A nanobody against a PTS EIIA domain from Clostridium innocuum

A methionine on one helix of the target lies at the heart of this binding site, surrounded by side chains from the nanobody's framework and loops. The target is a PTS EIIA type-2 domain-containing protein from Clostridium innocuum, and the binder is a 125-residue nanobody. Every structure and every judgement of binding described here comes from computation, not from measurement.

Target sequence: MSMEDVIVKQCILLKKDVQSKEDALHMLADCLNEEAYITDPSAFLKDIHKREEEFCTYVGHETAIPHAISNCVSKAGIAFLRSDKAFQYGSSDETVKLLFMLAIPKDSNEQHLRMLSSLATKLMHKEFREQLLNAKSISDVYEILMLH

Starting nanobody: EVQLVESGGGLVEAGGSLRLSCVASGLTSGGTLLAWFRQVPGQEREFVSHIVIGGPGTYYADSVKGRFTISRDNAKNAMYLQMNELKPDDTAVYYCAALRVYRDESGGLILRYFWGQGTQVTVSS

Co-folded model of the target and the binder:
Amino acid sequence: MSMEDVIVKQCILLKKDVQSKEDALHMLADCLNEEAYITDPSAFLKDIHKREEEFCTYVGHETAIPHAISNCVSKAGIAFLRSDKAFQYGSSDETVKLLFMLAIPKDSNEQHLRMLSSLATKLMHKEFREQLLNAKSISDVYEILMLH
Amino acid sequence: EVQLVESGGGLVEAGGSLRLSCVASGLTSGGTLLAWFRQVPGQEREFVSHIVIGGPGTYYADSVKGRFTISRDNAKNAMYLQMNELKPDDTAVYYCAALRVYRDESGGLILRYFWGQGTQVTVSS
């Protein structure tokens, strides 16, 4: 399973501002539903929140990777949002500009674990985050995600 | 129960060298990522280098590339960071880290960092 198999290009959202964490999560879940990756955005978001309550998915440097295994997921997909203005995500010091939502089907396997691990590893790299922050278009973001 | 213990920090003059060690226990399989991070007071931890257990992959932050070398001794469950040509800007607490992605008992997918307690590196000018 490669990033080409899971990145939902239609769900790469470049925003100047978002109103809240919940608004950002809602936008990504709705897009995954519109693209038929998930069947029920409200039910999926409940699974996202349940996962977030165990360990917050903030990974540092204004980046978060909300993810969940859910019965609502028809096929594995990654949606992405960038906000030019950082928004509150976790505790008071944790604001986000880069948000990855990972929808993982209930029958998930080791490839899905490796996908999450690979993404988290790339997000350690300042150069990768800066490329995403500086990208000028959806096509540019898509190419950055493919190059690893 | 992953445990990571760093050692080898200290005071060194600019241009000098240090070797950091991290002894890891509780790591059971290949493919686990081991990394070095560093932290200056008032800033978030910043990536320095990583190595994949059981694989060939190493990676370095641009700020240390060519000066730092990460390596592993599988027999000792140890990871090392050889730091050459040290600069005052390299002054930080250095943390050994392990990144794991696993399933919990309920089948949920967990991404988690495990951290050592850190070792201070101070580079004087």

Residues are numbered sequentially along each chain, not by an antibody convention. The methionine is the target's M124, initially met by the binder's L33, F37, F47, L99 and Y113. The binder's CDR3 loop runs along the target's A120, S117, L116 and L113 and reaches a second helix bearing R51 and E54. All swaps are in the binder, and each mutant is made from the running best and compared with it.

(1) The first mutant is L33→T + D104→Y. In CDR1, L33 rests against the target's T121 and M124, while D104 in CDR3 lies near the like-charged target residue E54. Predicted binding is essentially unchanged, and the starting design remains the running best. T33 keeps both contacts and adds a hydrogen bond to T121, and Y104 lies against E54. These apparent gains may be offset elsewhere, since the binder's E44 loses its hydrogen bond to the target's Y58.

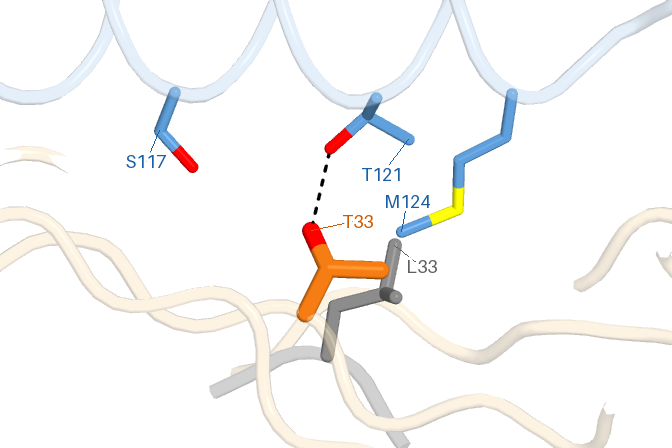
The L33→T swap beside target S117, T121 and M124, with the old side chain in gray, the new one in orange and target residues in blue. Throughout, dashed lines are the polar contacts of just the one model drawn; the discussion ignores those that don't recur across predictions.

(2) V101→Y + L109→W enlarges two CDR3 side chains. V101 touches the target's L113, L116 and S117; L109 touches its H67, I69, L113 and L116 and makes backbone hydrogen bonds to R51 and H67. This mutant is predicted to bind much more weakly. Neither aromatic ring reaches L116, the backbone bonds at 109 disappear, and the binder's R103 lets go of the target's S108. One or both rings are probably too bulky for the loop to seat properly.

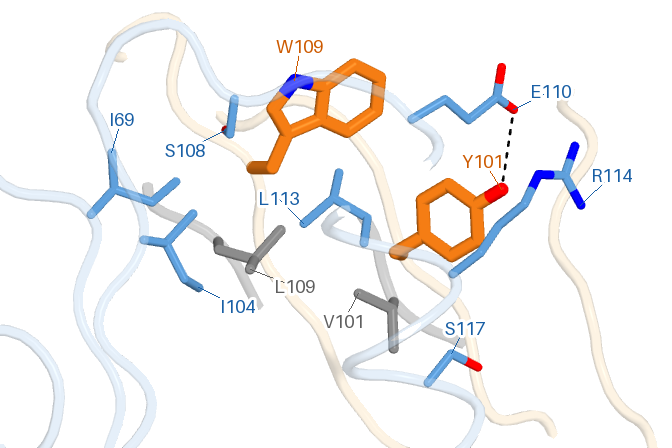
L109→W and V101→Y, with target residues including I69, L113, R114 and S117.

(3) L33→T + L109→I revisits the leucine on the target's T121 and M124 and the leucine among its H67, I69, L113 and L116. The pair is predicted to bind more tightly and becomes the running best. T33 again hydrogen-bonds to T121, and the binder's A35 and H50 close on M124. I109 keeps the backbone bond to R51 and nestles against the target's I69, I104 and L113. Because T33 also appears in the neutral first mutant, a good fit of isoleucine in this hydrophobic patch is a plausible explanation, although neither swap is tested alone.

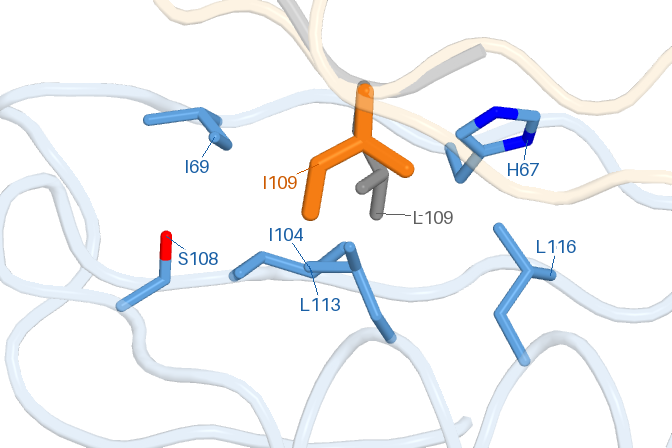
L109→I among target H67, I69, I104, L113 and L116.

(4) In G108→F + R112→T, both in CDR3, the glycine only grazes the target's I69, and the arginine lies on its F55. Much weaker binding is predicted. F108 leans on the target's K50 and E54, while T112 hardly reaches F55. A hydrophobic ring seems a poor partner for those charged residues, and threonine lacks arginine's reach, so either swap could be responsible.

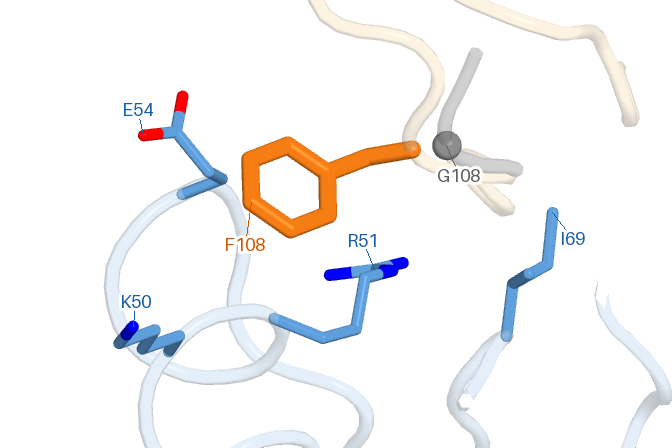
G108→F near target K50, R51, E54 and I69.

(5) H50→F + Y59→F removes two polar groups from CDR2. H50 contacts the target's T121, M124 and H125 and hydrogen-bonds to H125; Y59 rests on H125 and hydrogen-bonds to the target's E127. The mutant is predicted to bind far more weakly. F50 retains only T121, and F59 has no lasting contact with the target. Phenylalanine can make neither hydrogen bond, which probably explains why both positions disengage from H125.

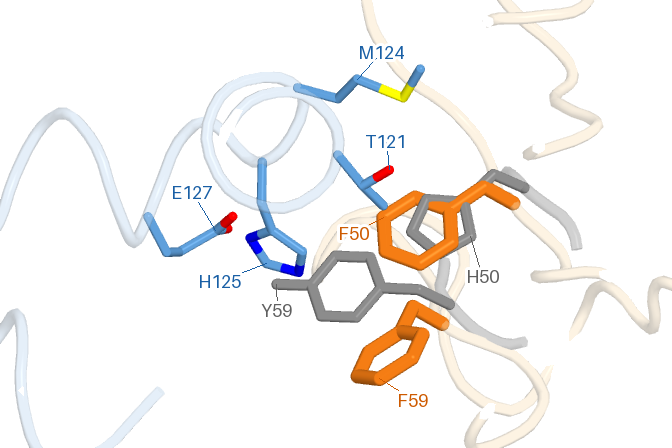
H50→F and Y59→F with target T121, M124, H125 and E127.

(6) L99→V + R112→V shortens two CDR3 residues, the leucine covering the target's A120 and M124 and the arginine on its F55. Predicted binding is much weaker. The complex cannot be modelled with confidence, so there are no new contacts to interpret. Valine may simply be too short at one or both positions.

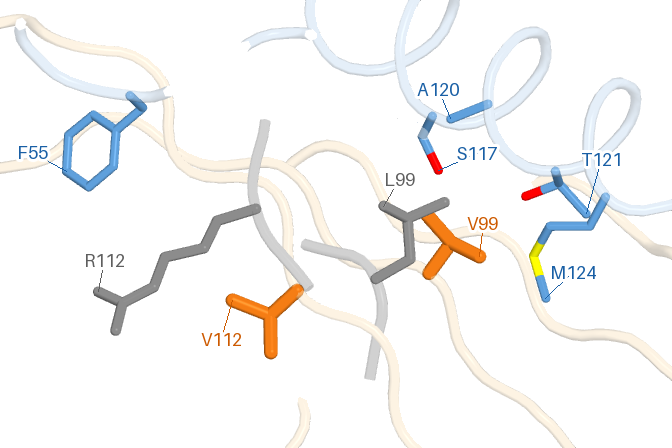
L99→V and R112→V, shown with target F55, A120, T121 and M124.

(7) Next comes A35→H + L111→V. A35 in CDR1 touches the target's M124, and L111 in CDR3 lies over its L116 and A120, with a backbone hydrogen bond to R51. Together the swaps are predicted to bind much more weakly. H35 only brushes T121, and the binder's T33 loses its hold on both T121 and M124. V111 touches the target's I65, H67 and L116 but gives up A120 and the backbone bond. Histidine may crowd the space around M124, while valine may leave A120 uncovered.

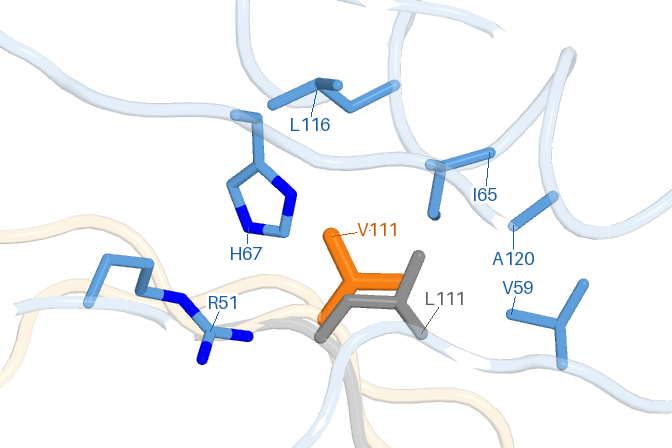
L111→V among target V59, I65, H67, L116 and A120.

(8) Y59→F + R112→A alters the tyrosine that meets the target's H125 and E127 and the arginine on its F55. This mutant is predicted to bind more weakly. F59 still rests on H125 but cannot bond to E127, and A112 still touches F55, now joined by the binder's F114. The loss is milder than in mutant 5, which shares Y59→F. That hints at the importance of H50, though the differing partner swaps prevent a firm conclusion.

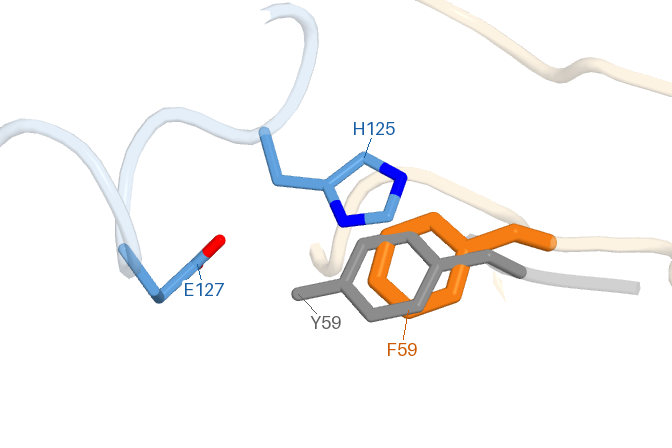
Y59→F beside target H125 and E127.

(9) L99→I + R103→N changes the leucine on the target's A120 and M124, along with a CDR3 arginine that touches the target's L113 and hydrogen-bonds to both the side chain and backbone of its S108. The prediction is for far weaker binding. I99 keeps M124 but loses A120, and the binder's T33 and Y113 also come away from M124. N103 makes only glancing contact with the target's I69 and L113. Asparagine appears too short to reach S108, and isoleucine's earlier branching may disturb the packing around the methionine.

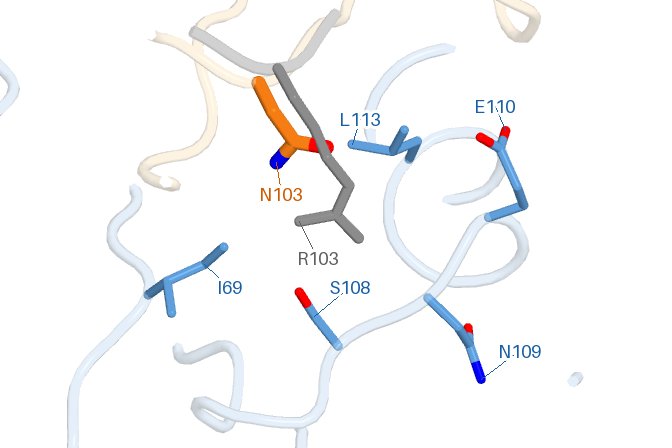
R103→N near target I69, S108, N109 and L113.

(10) V101→E + L111→Y replaces the valine on the target's L113, L116 and S117 and the leucine on its L116 and A120. The mutant is predicted to bind much more weakly, and no reliable arrangement of the complex emerges. Contacts therefore offer no explanation, but a charge and a large ring would both be awkward additions against this mostly nonpolar helix face.

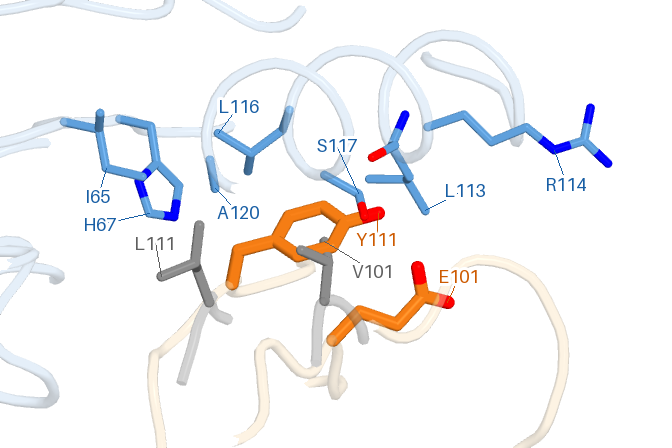
L111→Y and V101→E with target H67, L113, L116, S117 and A120.

(11) T33→V + A35→L acts on CDR1, where both residues touch the target's M124 and T33 also hydrogen-bonds to its T121. Binding is predicted to weaken greatly. V33 merely skims the target's S117 and T121, L35 finds no stable contact, and the binder's H50 and L99 both lose M124. Valine lacks threonine's hydroxyl, but the starting design engages M124 without one. As in mutant 7, a larger residue at 35 may be pushing the methionine away from its partners.

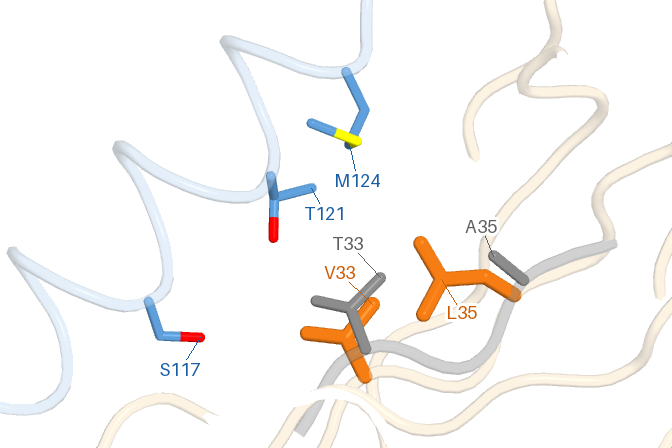
T33→V and A35→L with target S117, T121 and M124.

(12) D104→S + G108→N involves the aspartate near the target's E54 and the glycine that grazes its I69. This combination is predicted to bind more tightly and is carried forward as the running best. S104 and N108 both hydrogen-bond to E54, as does the binder's unchanged S106, and N108 also lies against the target's R51. Replacing a repulsive charge with neutral hydrogen-bond donors probably lets the loop settle around the glutamate. The gain comes despite the loss of the bond from the binder's Y59 to the target's E127.

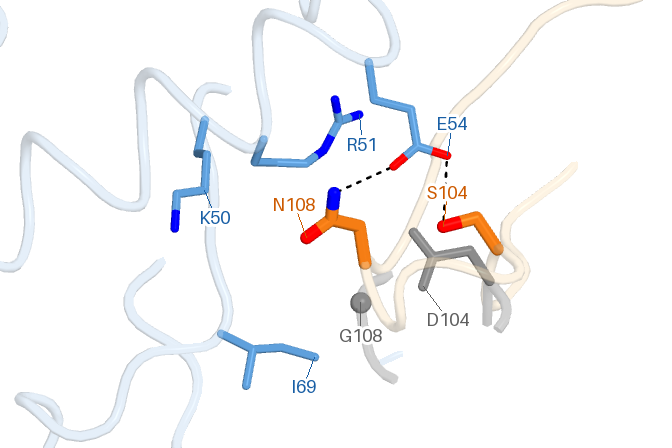
G108→N and D104→S around target K50, R51 and E54.

(13) In Y102→W + S104→D, the CDR3 tyrosine scarcely touches the target's L113, and the serine hydrogen-bonds to its E54. Weaker binding is predicted. W102 is as marginal a contact as the tyrosine, while D104 again places a negative charge near E54. The binder's S106 and N108 lose their bonds to that glutamate as well, suggesting that the aspartate disrupts the whole polar cluster, although a cost from tryptophan cannot be excluded.

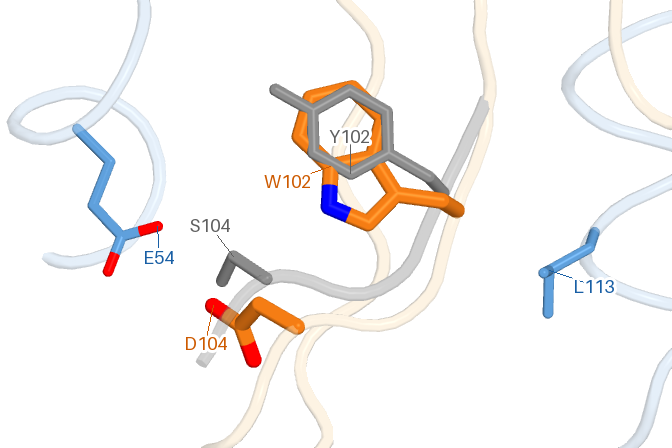
S104→D and Y102→W with target E54 and L113.

(14) T32→L + S106→H changes a CDR1 threonine in faint contact with the target's S117 and the CDR3 serine bonded to its E54. The mutant is predicted to bind about as tightly as the running best, which is retained. L32 remains peripheral, and H106 preserves the hydrogen bond while also lying against E54. Position 106 thus seems to accept a different donor.

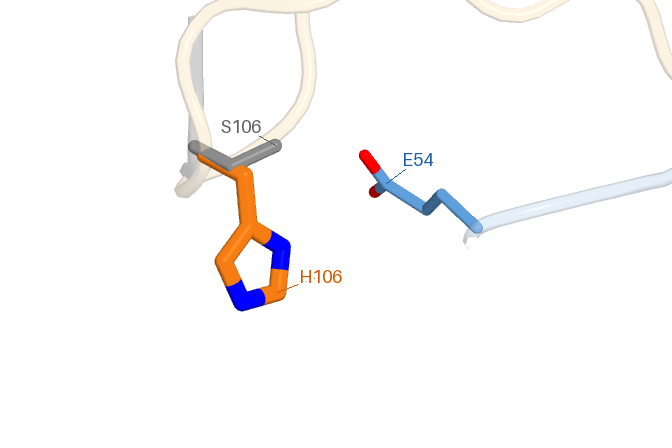
S106→H beside target E54.

(15) Y102→N + R112→S shrinks the tyrosine at the edge of the target's L113 and the arginine on its F55. The result is predicted to bind far more weakly. The new residues make much the same contacts as the old, so direct contacts do not explain the loss. However, the binder's L111 leaves the target's V59 and L116, and the binder's Y113 leaves M124. One or both original residues may help to hold CDR3 in shape.

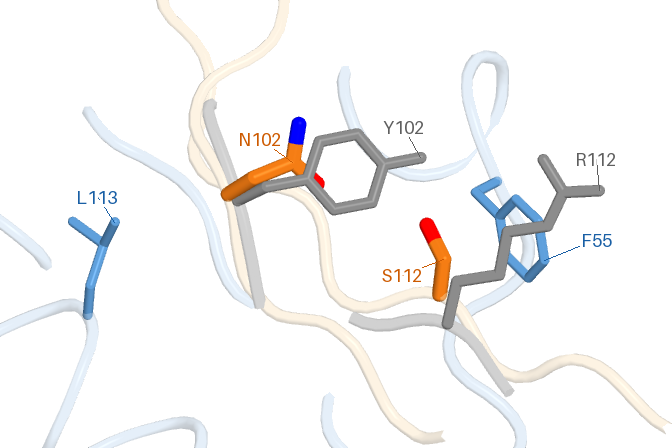
R112→S and Y102→N with target F55 and L113.

The best design overall is mutant 12, which carries L33→T + D104→S + G108→N + L109→I relative to the start. It is predicted to bind much more tightly than the starting nanobody, and its interface is modelled with confidence.

Final nanobody: EVQLVESGGGLVEAGGSLRLSCVASGLTSGGTTLAWFRQVPGQEREFVSHIVIGGPGTYYADSVKGRFTISRDNAKNAMYLQMNELKPDDTAVYYCAALRVYRSESGNIILRYFWGQGTQVTVSS

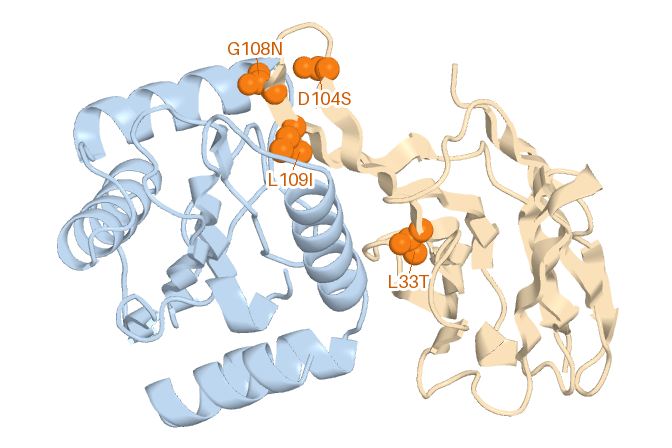
The final complex, with the target in pale blue, the binder in pale orange and the side chains that differ from the start as orange spheres.

The predictions favor a binder that closely encloses the target's M124. Here that means a small alanine at binder position 35, leucine at 99, and the aromatic F37, F47 and Y113, which are never varied. Polar partners suit the rim, with the binder's T33 bonding to the target's T121 and its H50 and Y59 meeting H125. Along the target's I69, L113, L116 and A120, the preference is for medium-sized aliphatic side chains, namely the binder's V101, I109 and L111, with the long R103 reaching out to the target's S108. Around the target's E54, neutral hydrogen-bond donors are favored: serine at binder position 104, serine or histidine at 106, and asparagine at 108.

The predictions disfavor an acid near the target's E54, larger residues at binder position 35, aromatic rings at 101, 108, 109 or 111, and a charge at 101. They also favor keeping the binder's Y102 and R112, since every mutant that replaces either is predicted to bind more weakly. Because all swaps are tested in pairs, these preferences for individual positions remain inferences.